# Changes to a nanobody against a RelE/ParE family toxin

The target is a type II toxin-antitoxin system RelE/ParE family toxin from Acidobacteriota.

Target sequence: MRRLFLLTPEAKSDLEQILLDIAEDSPDTAERLRQEFYEGLQSLGRLPGIGHYHDELLSRKYRFWNFYSYVVAYVWEARPIQVISVVHGARDLAVFFNLRVGQDT

Starting nanobody, numbered sequentially along the chain: QVQLVESGGGLVQPGGSLRLSCAASGFTSNIKIMYWVRQAPGKGPEWLSHMRLDNGRTKYTDSVKGRFTISRDNAKNTLYLQMNSLKPDDTAVYYCVALEVGLDITRYWGQGTQVTVSS

Co-folded model of the target and the binder:
């Protein structure tokens, strides 16, 4: 099956850290979450417009998609879509995205 | 290829001690956590202890906390479980498990080593 999404190196690191933290307590939960996340991203790649804008966080080059308590930011007009971050929604999103976009070229 | 081989099991009297070893080979940088798991006859697997390889942080289940100690020799790629104050309820097959965490999650199991605690 062709993947309809790509993860930037930073987004891969985000996801790996999330899965590692979950797997520490439950490898089964981490595996299930990973599978559900990839299925969700594949669906998002099929219909990139289902995410929403957050003008207070990033320009309209990016859309945001919620997955459980995580927020996924992606370049929604890229094909495949390009996921730039996966972050827990309890974090200070403004600070997080200011650092993340400031590091991207 | 990741391979795990447990050793050090055997028969021991209650109150005794054993040290289990898990010799690992073929590890990649994506192997992130190692576990000790036991399975007693007629019971499901019990996850006893783990160590994060990136920072050495350890955790224990309540049933073994204070009696068992997980440790690792980085130079020999060997995980240990020091088991003290053994009880008949500790009788089980003990497994070493390595978790690869990247974009995929993969578990690697050893063959197990039998620990029997009996008078």
């Amino acid at each position: 099956m062709r993947r309809l999404f790509l993860l930037t190196p930073e987004a891969k690191s985000d996801l790996e850290q999330i899965l590692l933290d979950i797997a520490e307590d439950s490898p089964d939960t981490a595996e299930r979450l990973r599978q559900e996340f990839y299925e969700g991203l594949q669906s998002l790649g099929r219909l990139p417009g289902i995410g929403h804008y957050h003008d207070e966080l990033l320009s309209r080059k990016y859309r945001f998609w919620n997955f459980y308590s995580y927020v996924v930011a992606y370049v929604w007009e890229a094909r495949p879509i390009q996921v730039i971050s996966v972050v827990h929604g309890a974090r200070d999103l403004a600070v997080f995205f200011n650092l993340r976009v400031g590091q991207d070229t | 290829q990741v391979q795990l081989v447990e050793s050090g099991g055997g028969l021991v009297q209650p109150g005794g001690s054993l040290r289990l070893s898990c010799a690992a080979s073929g590890f990649t940088s994506n192997i992130k956590i190692m576990y000790w798991v036991r399975q007693a006859p007629g019971k499901g697997p019990e996850w006893l202890s783990h160590m994060r390889l990136d920072n050495g942080r350890t955790k224990y289940t309540d049933s073994v906390k204070g009696r068992f100690t997980i440790s690792r020799d980085n130079a020999k790629n060997t995980l240990y479980l020091q088991m003290n104050s053994l009880k008949p309820d500790d009788t089980a097959v003990y497994y070493c498990v390595a978790l690869e965490v990247g974009l995929d999650i993969t578990r690697y199991w050893g063959q197990g080593t039998q620990v029997t605690v009996s008078s």

All structures and binding outcomes here are computed predictions, not measurements.

1. Q: Binder R107 in CDR3 forms salt bridges with target D28 and E31. Will the target be bound less tightly after R to Y at position 107? A: Yes, less tightly, the prediction says. The candidate cannot be placed reliably, so lost charge pairing is only a plausible cause. The starting design remains the incumbent.

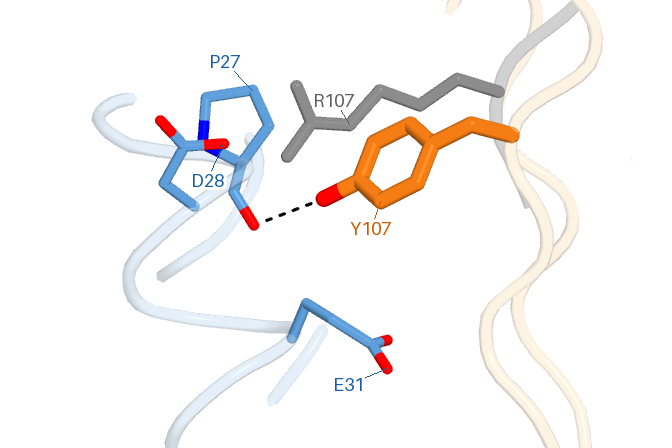
R to Y at position 107 near target P27, D28 and E31, with the old side chain gray, the new one orange and target residues blue. Each close-up shows one of several predicted models, with close polar atoms joined by dashes; the discussion ignores those that don't recur across predictions.

2. Q: Binder L103 in CDR3 rests against target K12 and makes a backbone hydrogen bond to target R34. Is L to M at position 103 expected to increase affinity? A: No; about the same affinity is expected, and the incumbent stays. Methionine keeps the bond and trades target K12 for Y38, apparently an even exchange.

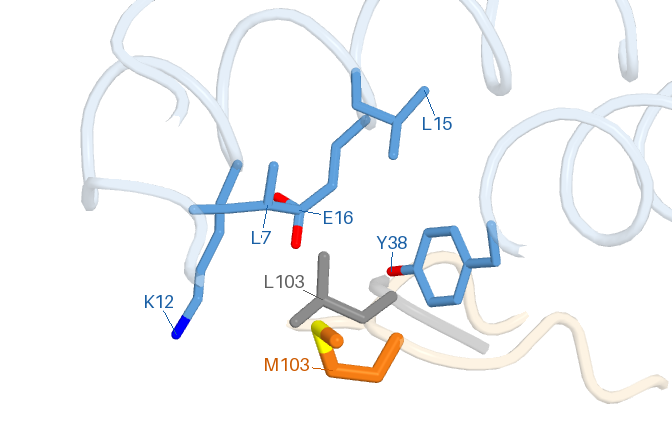
L to M at position 103, with target L7, K12, L15, E16 and Y38.

3. Q: Binder I105 in CDR3 lies against target A30, E31 and R34, while binder R107 pairs with target D28 and E31. Is I to V at position 105, with R to G at 107, an upgrade? A: No, a predicted downgrade. Valine keeps the same partners, but glycine has no lasting contact. The missing salt bridges are the likelier cause, though neither change is isolated.

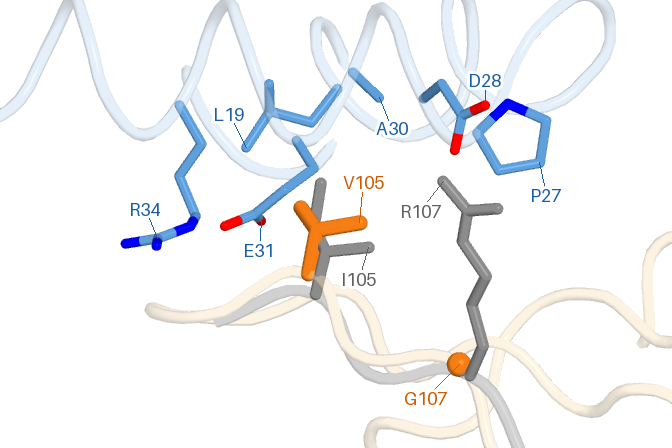
I to V at position 105 and R to G at 107, with target L19, P27, D28, A30, E31 and R34.

4. Q: Binder G102 in CDR3 only grazes target E16 and L19. Will binding loosen after G to I at position 102? A: Yes, it is predicted to be far looser. No dependable bound arrangement emerges. Isoleucine may be too bulky for this part of the loop.

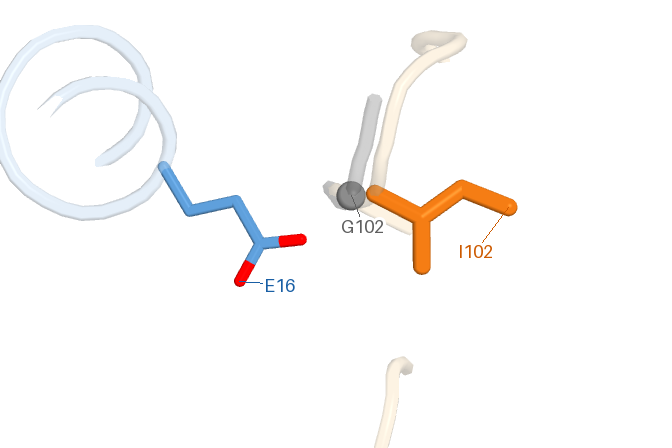
G to I at position 102, with target E16.

5. Q: In the binder's CDR1, I33 contacts target L20, A23 and E24, while Y35 hydrogen-bonds to the backbone of target A23 and leans on target P27. Should I to V at position 33, with Y to T at 35, raise affinity? A: No; a decrease is expected. Valine just brushes target L20, and threonine holds no stable contact. Both side chains are probably too short.

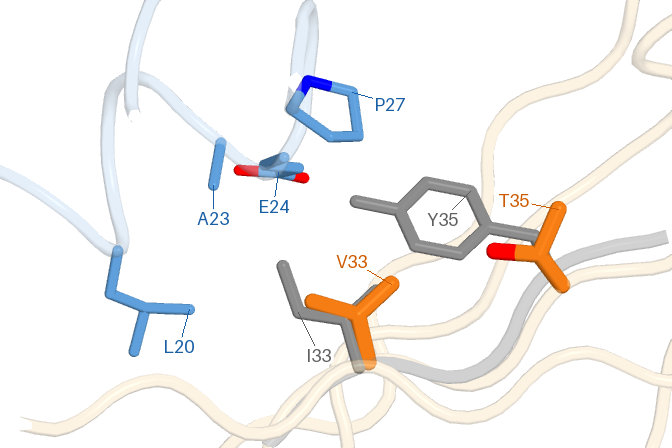
I to V at position 33 and Y to T at 35, with target L20, A23, E24 and P27.

6. Q: Binder H50 in CDR2 sits against target E24, hydrogen-bonding to its backbone and side chain. Binder V101 in CDR3 contacts target L19 and L20. Is H to N at position 50, with V to T at 101, an upgrade? A: No, more of a predicted sidegrade, and it is not kept. Asparagine retains the backbone bond, and threonine skims target E16 and L20. Binder I33 loses target A23, but binder K59 gains packing against target E24, perhaps offsetting the losses.

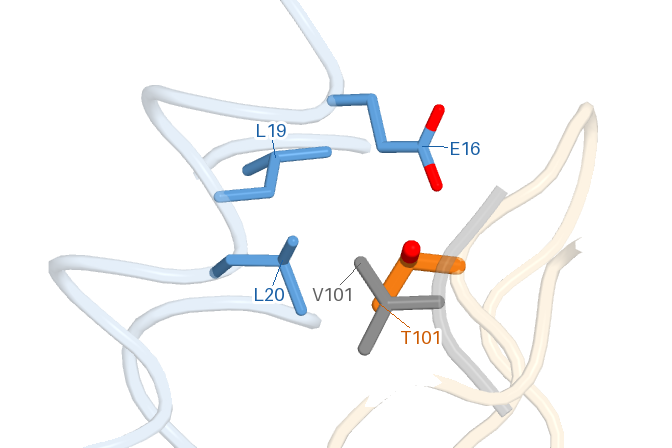
V to T at position 101, with target E16, L19 and L20.

7. Q: Binder K59 in CDR2 forms a salt bridge with target D25, as binder R107 does with target D28 and E31. Will the target be held less tightly after K to H at position 59 and R to V at 107? A: Yes, a weaker hold is predicted. The modelled arrangement is uncertain, but removing positive charges opposite acidic residues is a likely cost.

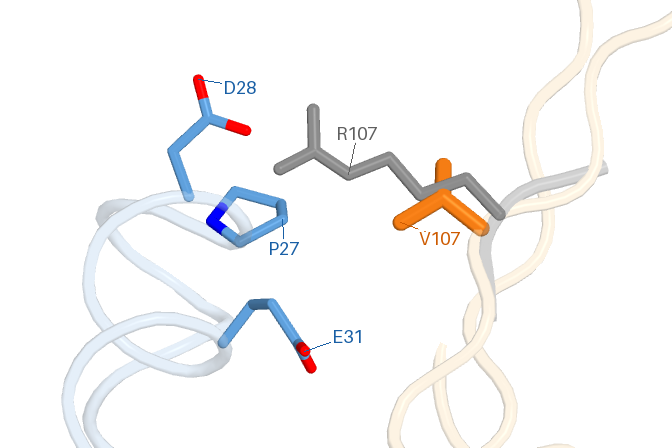
R to V at position 107, with target P27, D28 and E31.

8. Q: Binder V101 contacts target L19 and L20, and binder G102 grazes target E16 and L19. Is V to W at position 101, with G to N at 102, expected to increase affinity? A: No; a drop is expected. Tryptophan covers target E16, L19 and L20, while asparagine finds no consistent partner. These contacts do not explain the drop.

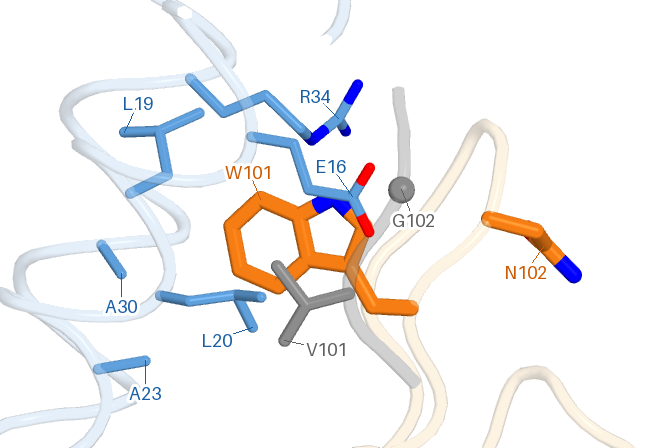
V to W at position 101 and G to N at 102, with target E16, L19, L20, A23, A30 and R34.

9. Q: Binder G102 skims target E16 and L19, and binder R107 pairs with target D28 and E31. Is G to N at position 102, with R to H at 107, an upgrade? A: No, it is computed to be a downgrade. Asparagine touches as lightly as glycine, histidine settles against target P27, and binder I33 loses target A23. Histidine is mostly uncharged, and the vanished salt bridges probably contribute.

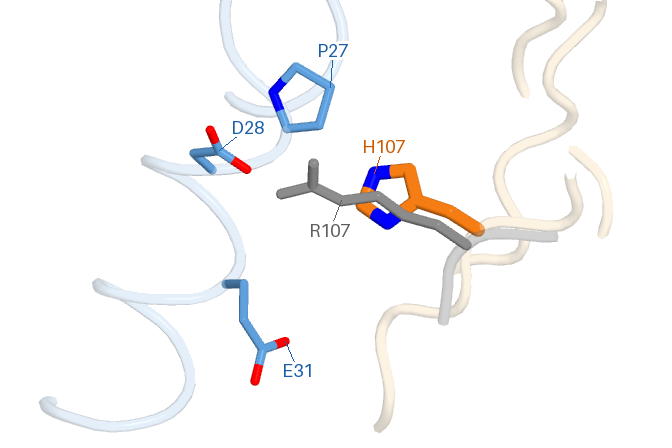
R to H at position 107, with target P27, D28 and E31.

10. Q: In the binder's CDR3, G102 brushes target E16 and L19, and D104 forms a salt bridge with target R34. Will binding weaken after G to F at position 102 and D to Y at 104? A: Yes, weaker binding is predicted. The candidate has no reliable placement. The aromatic rings may crowd the loop, but their effects cannot be separated.

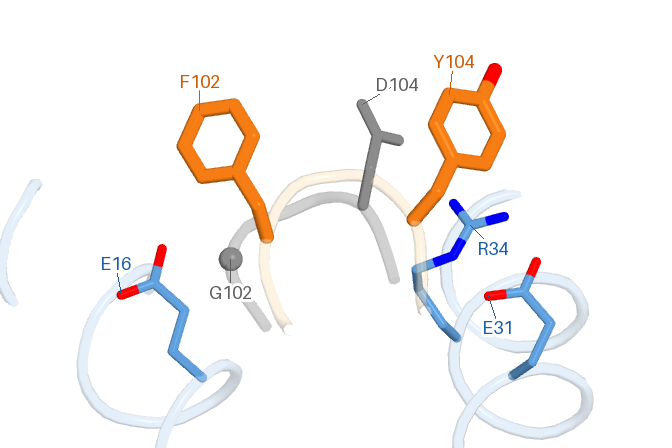
G to F at position 102 and D to Y at 104, with target E16, E31 and R34.

11. Q: Binder G102 lightly touches target E16 and L19. Is G to T at position 102 expected to increase affinity? A: Yes, an increase is expected, and this candidate becomes the incumbent. Threonine's own contacts stay faint. Binder L103 gains packing against target L7 and L15, while its backbone bond to target R34 goes, as does binder I105's packing there. A small polar residue may reshape the loop to seat its neighbor better, without isoleucine's bulk.

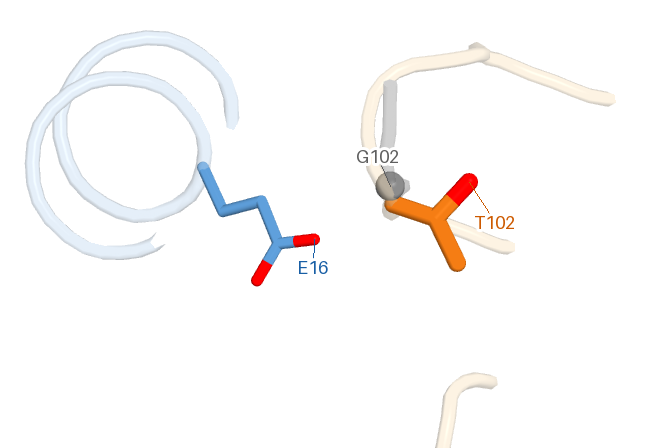
G to T at position 102, with target E16.

12. Q: Binder Y35 bonds to the backbone of target A23 and leans on target P27. Is Y to D at position 35 an upgrade? A: No, a modelled downgrade. Aspartate scarcely reaches target P27. Binder W47 and R107 lose their packing on that proline, and binder I33 loses target E24, suggesting that tyrosine also supports the surrounding contacts.

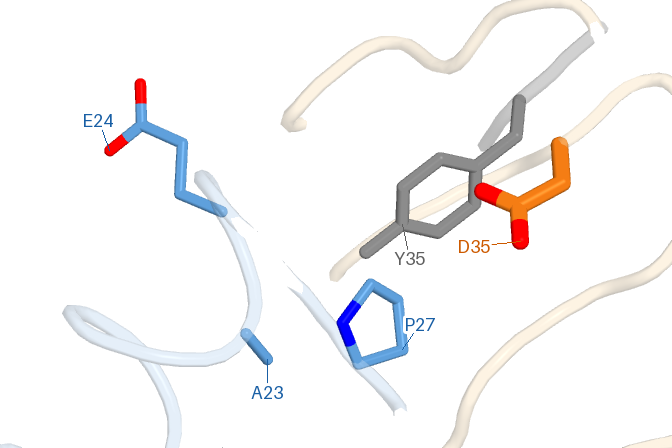
Y to D at position 35, with target A23, E24 and P27.

13. Q: Binder I33 contacts target L20, A23 and E24, and binder I105 now contacts target L19, A30 and E31. Will the target be bound less tightly after I to L at both positions 33 and 105? A: No, more tightly by prediction, and both changes join the incumbent. Binder L33 keeps the same partners, while L105 trades target E31 for R34. Hydrogen bonds involving backbone now join binder L103 to target R34 and binder R107 to target P27. Binder L99 and V101 lose packing on target P27 and L19 respectively, and binder D104 loses its salt bridge. Leucine's different branching may fit the helices better, at either position or both.

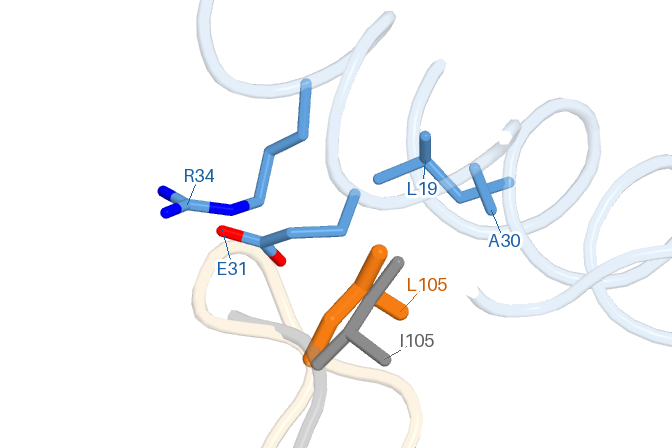
I to L at position 105, with target L19, A30, E31 and R34.

14. Q: Binder D104 now only grazes target E31 and R34. Binder R107 pairs with target D28 and rests on target P27, bonding to its backbone. Should D to E at position 104, with R to K at 107, raise affinity? A: No; little difference is expected, so the incumbent stands. Glutamate forms a salt bridge with target R34, and lysine keeps only the one with target D28. Binder L105 swaps target L19 for E31. With charges preserved, gains and losses seem to cancel.

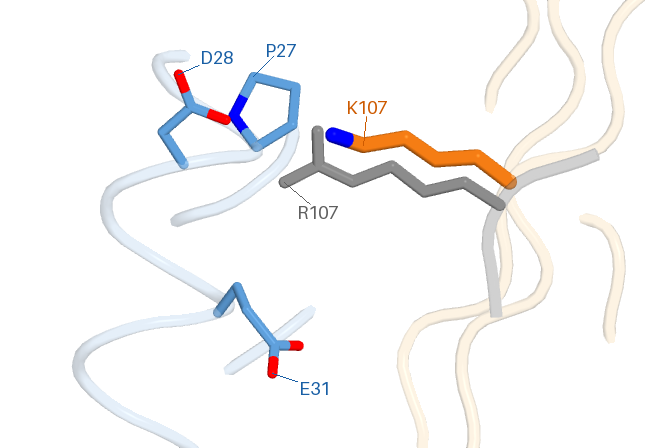
R to K at position 107, with target P27, D28 and E31.

15. Q: Binder H50 sits against target E24 and bonds to its backbone. Binder L103 contacts target L7, K12 and L15, with backbone bonds to target R34 and Y38. Is H to M at position 50, with L to V at 103, an upgrade? A: Yes, a predicted upgrade, and the new incumbent. Methionine lies against target E24 without the bond, and binder K59 gains a salt bridge to that glutamate. Valine contacts target K12, L15 and E16 and keeps the bond to target R34. The added charge pair or a snugger loop could be responsible; neither change is tested alone.

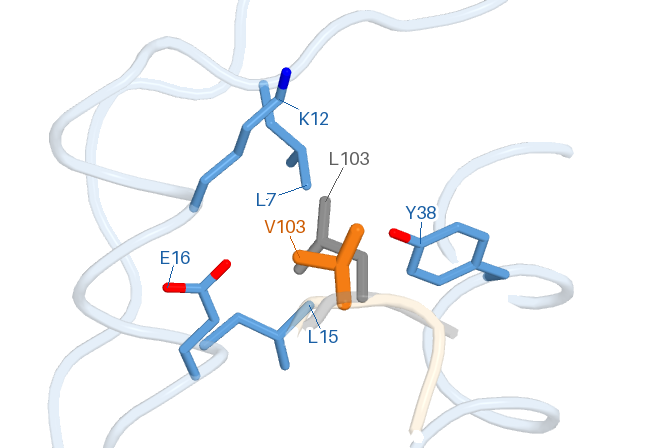
L to V at position 103, with target L7, K12, L15, E16 and Y38.

16. Q: Binder R57 in CDR2 lies against target E24 in a salt bridge, and binder D104 skims target E31 and R34. Will binding loosen after R to H at position 57 and D to Q at 104? A: No, it is predicted to be about equally tight, and the incumbent stays. Histidine merely brushes target E24, as glutamine does target R34. Binder K59 loses its bridge to target E24, and binder V103 its bond to target R34. The contacts leave unexplained why this costs so little.

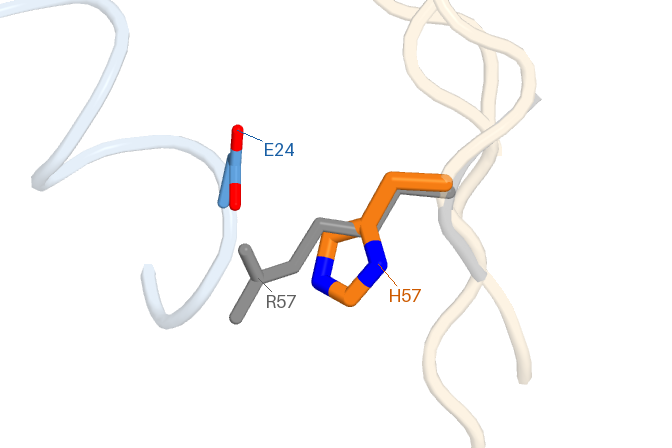
R to H at position 57, with target E24.

The best design is candidate 15, predicted to bind far better than the start. It carries I to L at positions 33 and 105, H to M at 50, G to T at 102 and L to V at 103.

Final sequence: QVQLVESGGGLVQPGGSLRLSCAASGFTSNIKLMYWVRQAPGKGPEWLSMMRLDNGRTKYTDSVKGRFTISRDNAKNTLYLQMNSLKPDDTAVYYCVALEVTVDLTRYWGQGTQVTVSS

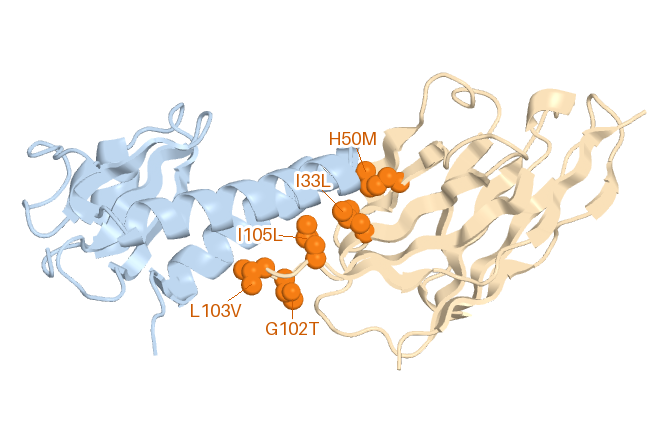
The whole final complex, with the target pale blue, the binder pale orange and side chains that differ from the start as orange spheres.

The predictions favor a binder that packs against the target's helices and offers positive charge to its acidic residues. Binder position 107 does best with arginine facing target D28, though lysine is tolerated alongside binder E104. Binder R52, R57 and K59 meet the target's D21, E24 and D25 patch, although R57 appears replaceable and R52 is untested.

For packing, the predictions favor binder Y35 against target A23 and P27, leucines at binder positions 33 and 105, and hydrophobic M50 and V103, with those last changes supported only as pairs. Small, polar threonine is favored at binder position 102. They argue against a bulky hydrophobic residue at 102, a short side chain at 35, and any loss of positive charge at 107.